# Designing a minibinder for TusB

The target is the sulfurtransferase complex subunit TusB from Thalassotalea.

Target sequence: MANLHIIRSSGFTHGKLQQCLATVIDDDAILLIDDGVYNLNHPELLKVIGSRPLFALEEHVIARGLTPSRSEVKYCDYNKFVALTLDADKVITWQ

Starting binder: SEALIFVEGGVIIIEFPSKEERREFLLRALRALESGETEDEEFASQLRILIMLLAGAKDPNSPFDPTPDELMKDPAFRRFLAEQIRERLRQ

The predicted pose of the binder on its target:
């Protein structure tokens, strides 16, 4: 199982998205939670959208007034979030 | 080569060096969830960090996340996480 990168902050206000994107290798997955879901509108993520598995915690997307409508994104529930975390070889949080 | 679960600079890192070490950690976690007790302090610390990550994502807007200790006393959470672990161990 590849690495899982969990991003919890917005690239519009913090540098963690950019640091994460510079770190990902192979078929590492990215999972957006909390304010990290705002990255769904961030140009640096959009430039590479579709190039690797990209998840977003749907409840967090909806809670922030966003629409979970991007076909390139796998919107997941809390159960799936737990499963992804437990299945990964390595989890790195970007907070 | 054992599981590495720690916090550094506000970053949570969870690393299992092998499938065997993930399985061993998950089996120990399952025993802890079923009994309500942990075998040693190092494992208990690692389990708390994992639960802290899971708790932080549970409520999309909560300023009042439950602590790992509160979740370990919650039978519904223990059953939920034990079920998730059992599913992973079957794979």
């Amino acid at each position: 199982m590849a690495n899982l990168h969990i991003i919890r902050s917005s690239g519009f206000t913090h540098g963690k998205l950019q640091q994460c994107l510079a770190t990902v290798i192979d078929d590492d997955a990215i999972l957006l939670i909390d304010d990290g879901v705002y990255n769904l509108n961030h140009p640096e993520l959009l430039k590479v959208i579709g190039s690797r598995p990209l998840f977003a915690l749907e409840e967090h997307v909806i809670a922030r007034g966003l629409t979970p409508s991007r076909s390139e994104v796998k919107y997941c529930d809390y159960n799936k979030f737990v499963a992804l975390t437990l299945d990964a070889d390595k989890v790195i949080t970007w907070q | 080569s054992e599981a590495l679960i720690f916090v550094e600079g506000g970053v949570i890192i969870i690393e299992f060096p092998s499938k065997e070490e993930r399985r061993e950690f998950l089996l120990r976690a399952l025993r802890a969830l079923e009994s309500g007790e942990t075998e040693d302090e190092e494992f208990a610390s690692q389990l708390r960090i994992l639960i802290m990550l899971l708790a932080g994502a549970k409520d999309p807007n909560s300023p009042f996340d439950p602590t790992p200790d509160e979740l370990m006393k919650d039978p519904a959470f223990r059953r939920f996480l034990a079920e998730q672990i059992r599913e992973r161990l079957r794979q």

Every structure and binding outcome here is a computed prediction; nothing has been measured.

## Leucine in place of Asp59

The binder's Asp59 lies in a loop, without steady target contact. True or false: leucine here strengthens binding.

True, predicted binding improves, and this candidate becomes the running best. Leu59 hydrogen-bonds through its backbone to the target's His60. Since the side chain does not make that bond, leucine may help by shifting the loop.

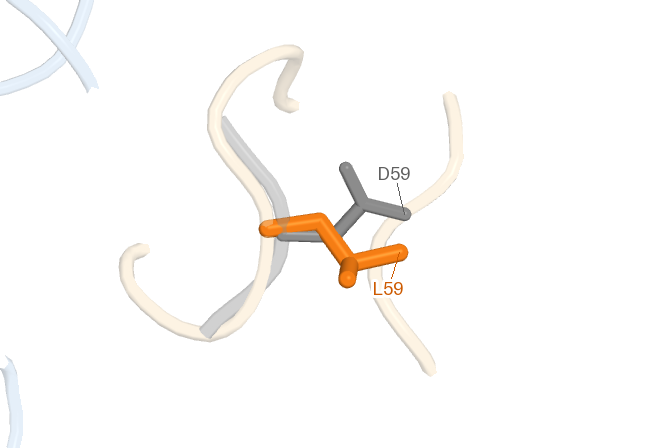
Leucine (orange) in place of Asp59 (gray), with no target residue, blue in these close-ups, near enough to draw. The close-ups each come from a single predicted structure, whose polar contacts are dashed; the text goes by what most predictions agree on, which may be fewer bonds.

## Arginine in place of Lys58

The binder's Lys58, in helix 2, rests against the target's Tyr78. True or false: arginine would cost some binding.

True, the prediction is weaker. Arg58 still meets Tyr78, but the binder loses hydrogen bonds to the target's His60 and Ala88. The broader charged tip may disturb the neighboring loop.

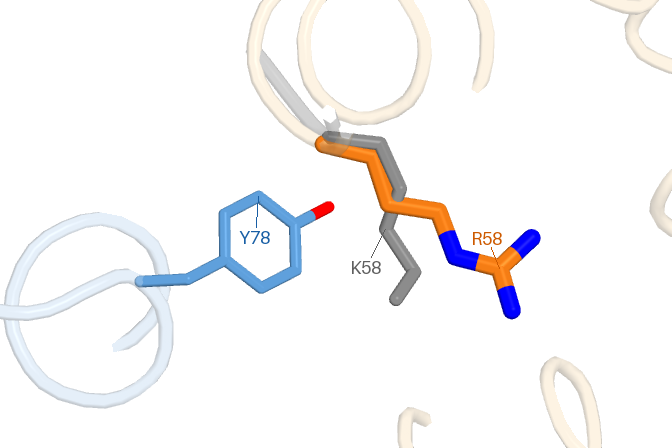
Arginine in place of Lys58, beside the target's Tyr78.

## Valine in place of Ala55

The binder's Ala55, in helix 2, only grazes the target's Tyr78. How does valine affect binding?

Predicted strength falls sharply. Val55 reaches Tyr78 no better, and the binder's Leu53 leaves the target's Phe81. Valine branches close to the backbone, which suits helices poorly and may unsettle this one.

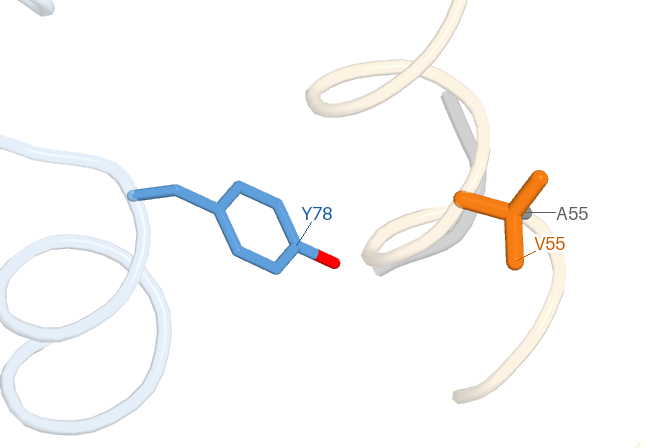
Valine in place of Ala55, near the target's Tyr78.

## Leucine in place of Ile13

The binder's Ile13, in strand 2, brushes the target's Lys90 and Val91. With leucine as the only difference, would binding stay the same?

Yes, the prediction is about level, so Ile13 stays. Leu13 lies against Lys90. This strand pairs with the target through its backbone, which may make the exact side chain unimportant.

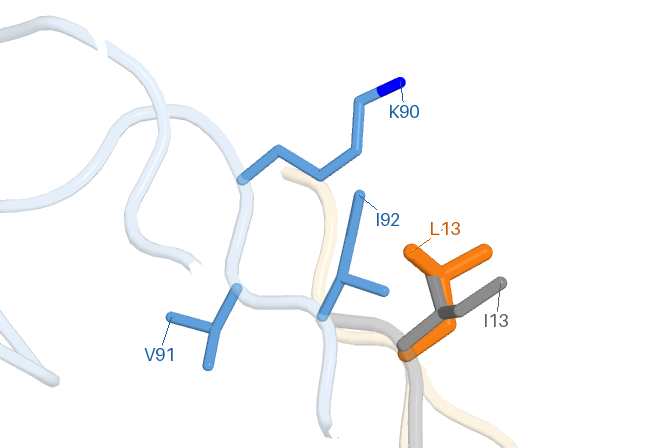
Leucine in place of Ile13, with the target's Lys90, Val91 and Ile92.

## Glutamine in place of Leu59, alanine in place of Arg88

The binder's Leu59 bonds to the target's His60. Its Arg88, in helix 4, touches the target's Leu86 and forms a salt bridge with Asp87. Keep or toss this pair?

Toss; predicted binding is much worse. Gln59 has no steady contact, and Ala88 keeps Leu86 but cannot pair with Asp87's negative charge. Either loss could be responsible.

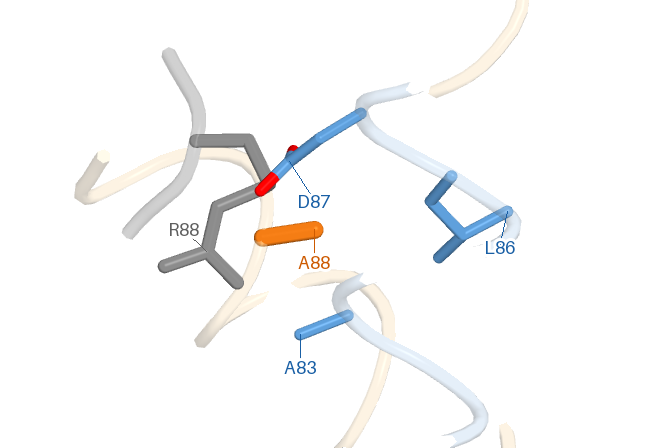
Alanine in place of Arg88, with the target's Ala83, Leu86 and Asp87.

## Valine in place of Ile12, aspartate in place of Leu59

The binder's Ile12, in strand 2, both hydrogen-bonds to and packs against the target's Thr93, while Leu59 bonds to the target's His60. True or false: these changes strengthen binding.

False; computed binding weakens. The shorter Val12 keeps its backbone pairing but loses the packing, and Asp59 lets go of His60. Undoing the earlier gain at position 59 could explain this, so valine's share is unclear.

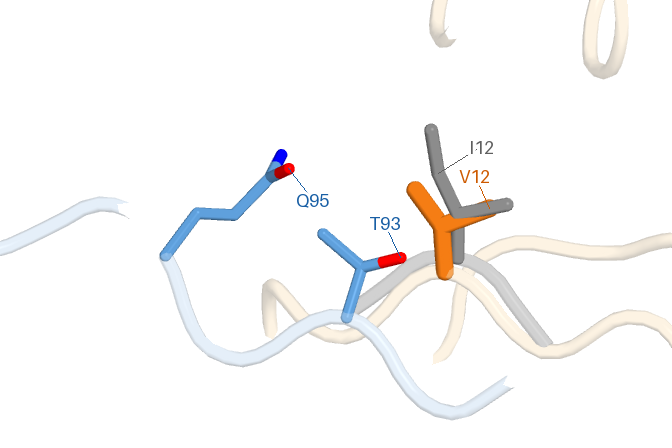
Valine in place of Ile12, with the target's Thr93 and Gln95.

## Isoleucine in place of Leu53, valine in place of Leu54

In the binder's helix 2, Leu53 contacts the target's Ile6 and Phe81. Leu54 covers the target's Phe81, Val82 and Thr85, with a backbone bond to Tyr78. True or false: this pair would cost some binding.

True, binding is predicted to drop. Ile53 touches the target only lightly, and Val54 keeps Tyr78 and Val82 but loses Phe81 and Thr85. Thinner coverage of this largely nonpolar patch may be the cause, though this candidate cannot separate the changes.

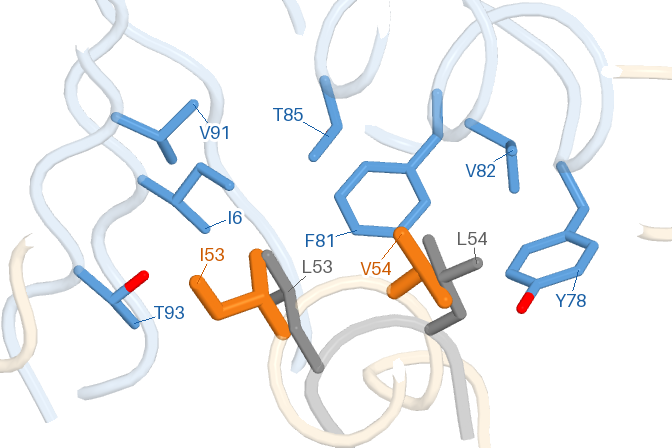
Isoleucine in place of Leu53 and valine in place of Leu54, with target residues including Ile6, Phe81, Val82 and Thr85.

## Phenylalanine in place of Arg22

The binder's Arg22, in helix 1, hydrogen-bonds to the target's backbone from Leu86 to Ala88 and forms a salt bridge with Asp89. What does phenylalanine do to binding?

Predicted strength hardly moves, and Arg22 stays. Phe22 gives up those polar links but settles against Leu86, so nonpolar contact may compensate.

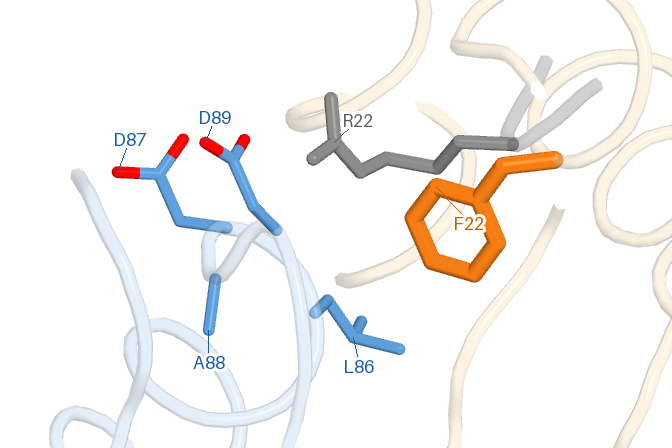
Phenylalanine in place of Arg22, with the target's Leu86 through Asp89.

## Arginine in place of Gln84

The binder's Gln84, in helix 4, leans on the target's Val82. With arginine as the only difference, would binding stay the same?

No, it is predicted to fall steeply. Arg84 touches the target's Asn79 as well as Val82, but the binder loses hydrogen bonds to the target's Gln95 and Thr93. Accommodating arginine may shift the whole binder.

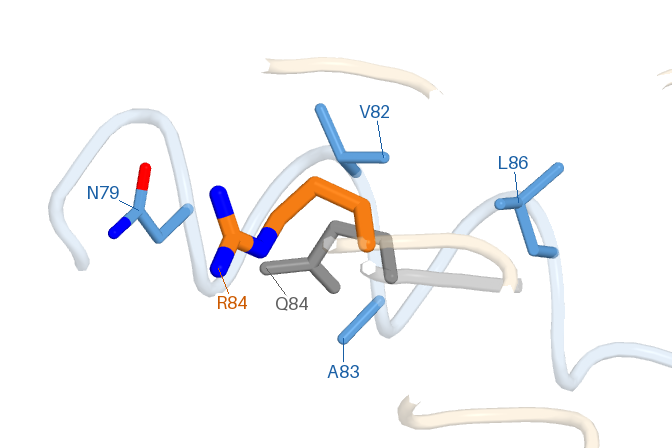
Arginine in place of Gln84, with the target's Asn79, Val82, Ala83 and Leu86.

## Isoleucine in place of Leu53

The binder's Leu53 sits against the target's Ile6 and Phe81. Keep or toss isoleucine on its own?

Keep; predicted binding improves, giving a new running best. Ile53 makes only light contact, but the binder's Gly9 now bonds to the target's Lys16, Gly10 pairs backbones with Gln95, and Val11 meets Trp94. The new shape may let strand 2 settle better. It also points to Val54 as the liability in the earlier pair.

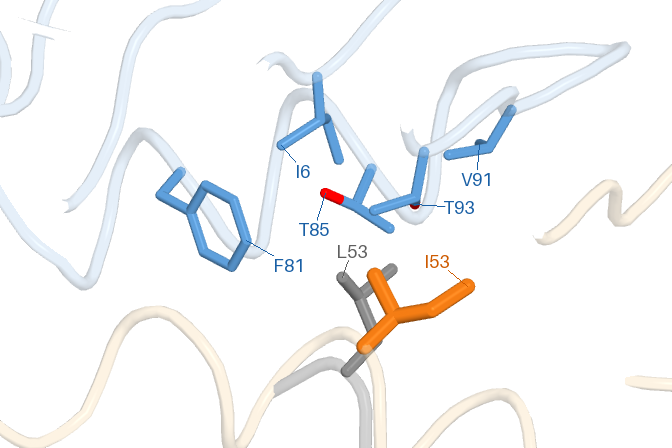
Isoleucine in place of Leu53, with the target's Ile6, Phe81, Thr85, Val91 and Thr93.

## Glutamate in place of Arg22

The binder's Arg22 now contacts the target's Asp87 and forms a salt bridge with Asp89. True or false: glutamate strengthens binding.

False; the prediction is far weaker. Glu22 merely brushes the target's Leu86. A negative charge is probably repelled by those aspartates, which would explain why neutral phenylalanine is tolerated and glutamate is not.

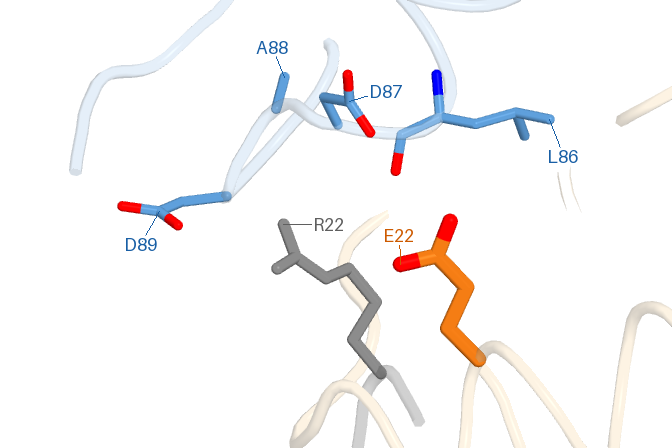
Glutamate in place of Arg22, with the target's Leu86 through Asp89.

## Threonine in place of Ile13, tyrosine in place of Leu50

The binder's Ile13 now rests on the target's Lys90 and Ile92, and Leu50, in helix 2, on the target's Leu86. True or false: these changes would cost some binding.

False; predicted binding holds about level, and neither is adopted. Thr13 keeps both contacts. Tyr50 keeps Leu86 and adds packing and a hydrogen bond at the target's Thr85, but the binder's Leu54 leaves the target's Phe81 and Val82. Gains and losses may cancel.

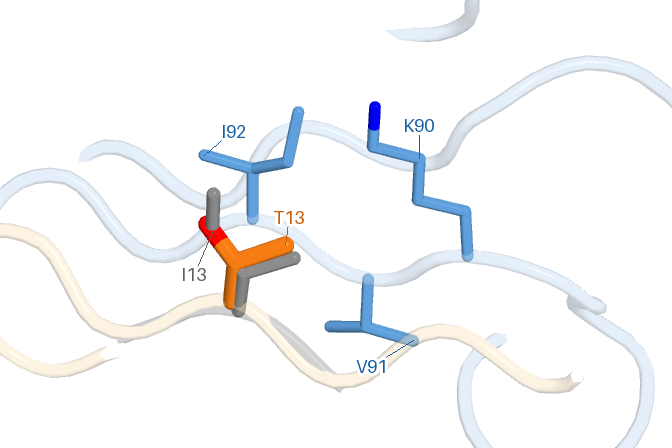
Threonine in place of Ile13, with the target's Lys90, Val91 and Ile92.

## Threonine in place of Ile13

The binder's Ile13 contacts the target's Lys90 and Ile92. How does threonine alone affect binding?

Predicted strength is essentially unaffected, so Ile13 remains. Threonine, also branched and comfortable in strands, preserves both contacts. By comparison, Tyr50 appears roughly neutral too.

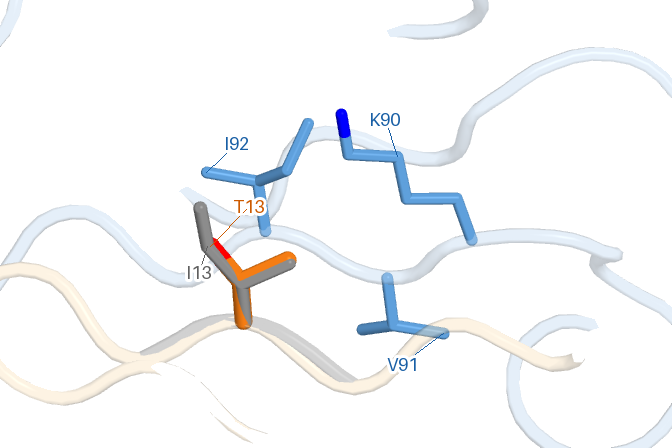
Threonine in place of Ile13, beside the target's Lys90, Val91 and Ile92.

## Phenylalanine in place of Leu54

The binder's Leu54 covers the target's Phe81, Val82 and Thr85 and bonds to Tyr78. With phenylalanine as the only difference, would binding stay the same?

No, the computed loss is large. Phe54 keeps these partners, but the binder's Gly9 and Gly10 lose their bonds to the target's Lys16 and Gln95. The ring may push the binder out of position. With valine apparently too small, this site seems sized for leucine.

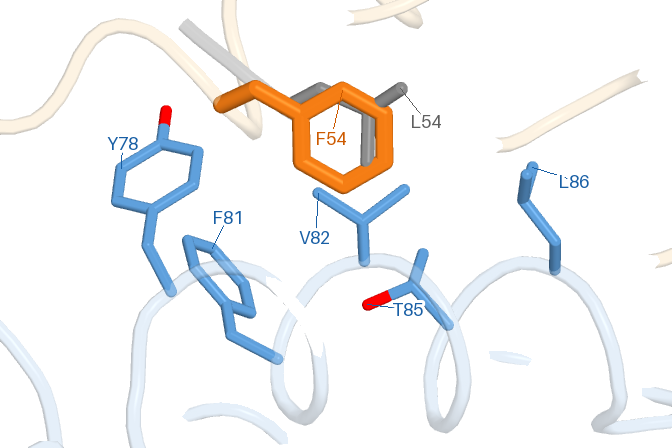
Phenylalanine in place of Leu54, with the target's Tyr78, Phe81, Val82, Thr85 and Leu86.

## Arginine in place of Leu59, glutamine in place of Pro60

The binder's Leu59 now only skims the target's Asp34 and His60. Its loop neighbor Pro60 lies against the target's Glu59 and His60, with a backbone bond to Arg64. Keep or toss this pair?

Toss; predicted binding worsens. Arg59 brings positive charge near the target's Arg8, and Gln60 retains just a faint contact with Glu59. Repulsion, a loop loosened without proline, or both may be responsible.

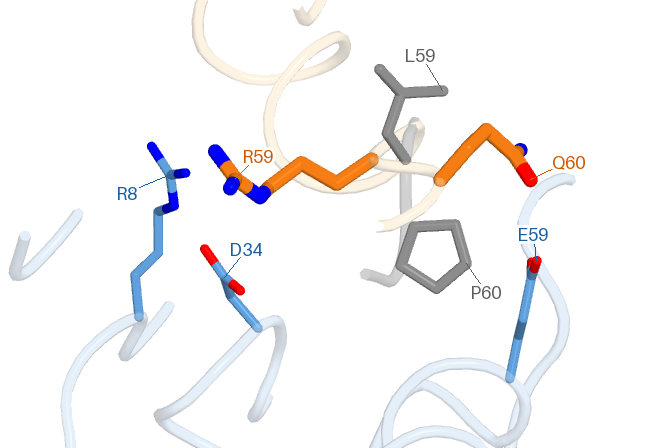
Arginine in place of Leu59 and glutamine in place of Pro60, with the old binder overlaid on the new pose near the target's Arg8, Asp34 and Glu59.

## Serine in place of Glu8, leucine in place of Lys58

The binder's Glu8, in strand 1, has no steady target contact, while Lys58 rests against the target's Tyr78. True or false: these changes strengthen binding.

True, the prediction improves, and both enter the running best. Ser8 makes no steady contact either, and Leu58 stays on Tyr78. The binder's Asp65 no longer sits close to the target's like-charged Asp34. Leucine may suit the aromatic ring better than lysine or arginine, but neither change can be credited alone.

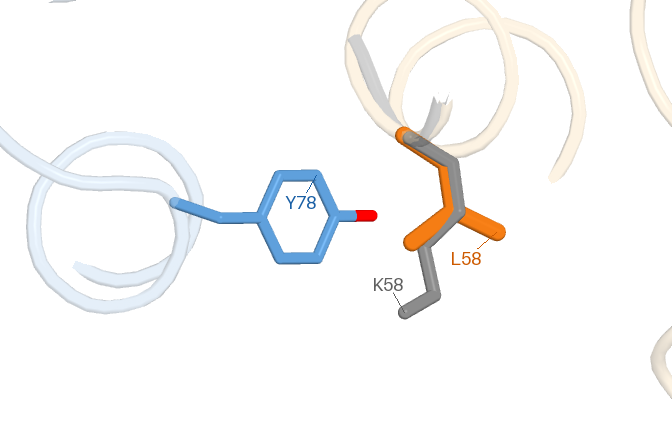
Leucine in place of Lys58, beside the target's Tyr78.

## Leucine in place of Gln84

The binder's Gln84 leans on the target's Val82. True or false: leucine would cost some binding.

True, and the predicted cost is large. Leu84 still touches Val82, but the binder's Pro60 leaves the target's Glu59 and His60. As with arginine, the losses lie elsewhere, and local contacts do not explain the preference for glutamine.

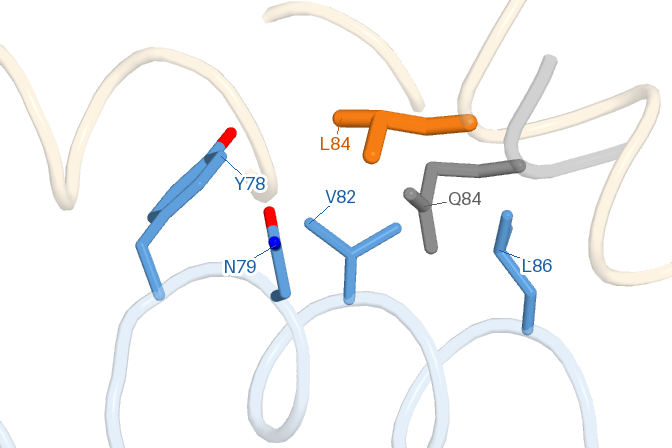
Leucine in place of Gln84, with the target's Tyr78, Asn79, Val82 and Leu86.

## Isoleucine in place of Leu26

The binder's Leu26, in helix 1, just reaches the target's Leu86. What does isoleucine do to binding?

Predicted strength decreases. Ile26 sits more firmly on Leu86, but the binder's Ala57 leaves the target's Ile33, and its Pro60 leaves Glu59. A closer fit here may tilt the binder away elsewhere.

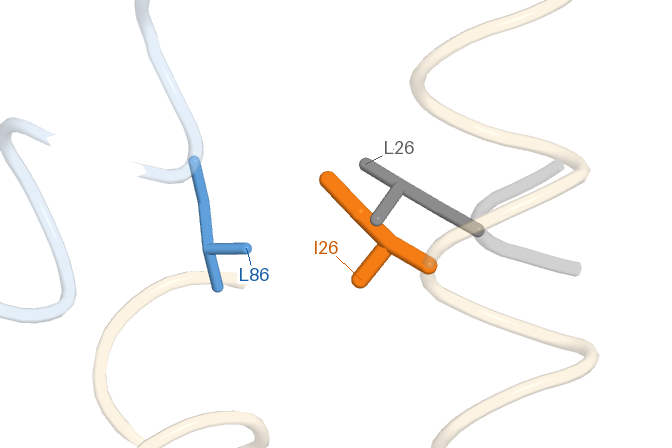
Isoleucine in place of Leu26, beside the target's Leu86.

## The best design and what TusB wants

The best candidate carries serine in place of Glu8, isoleucine in place of Leu53, and leucine in place of both Lys58 and Asp59. It is predicted to bind far better than the start, with a confidently modelled interface.

Final binder: SEALIFVSGGVIIIEFPSKEERREFLLRALRALESGETEDEEFASQLRILIMILAGALLPNSPFDPTPDELMKDPAFRRFLAEQIRERLRQ

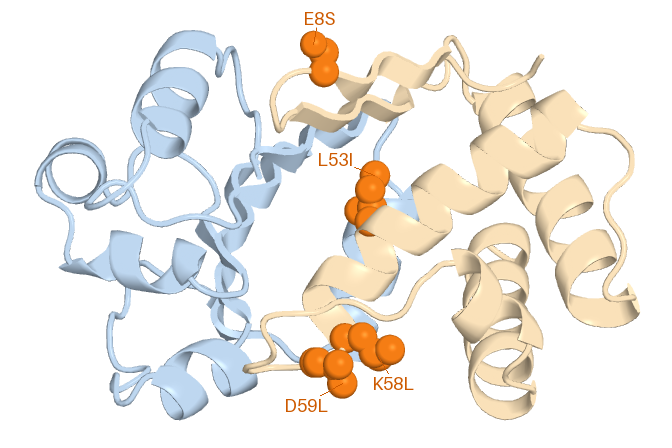
The final complex, with the target pale blue, the binder pale orange and the changed side chains as orange spheres.

The predictions favor a binder whose Gly10, Ile12, Ile14 and Phe16 pair backbones with the target's Gln95, Thr93, Val91 and Asp89. Within that strand, position 13 accepts isoleucine, leucine or threonine.

Against the target's Tyr78, Phe81, Val82 and Thr85, they favor closely fitted nonpolar side chains in helix 2: isoleucine at 53, leucine at 54, alanine at 55 and, alongside Ser8, leucine at 58. The following loop does best with Leu59 and Pro60, near the target's His60. Helix 4 does best with Gln84 on the target's Val82 and Arg88 by its Asp87. Facing the target's Leu86 to Asp89, binder position 22 takes arginine or phenylalanine.

The predictions disfavor negative charge at binder position 22, arginine at 58, a smaller or bulkier residue at 54, valine at 55, isoleucine at 26, and arginine or leucine at 84. An added local contact is of little use when the fit loosens elsewhere.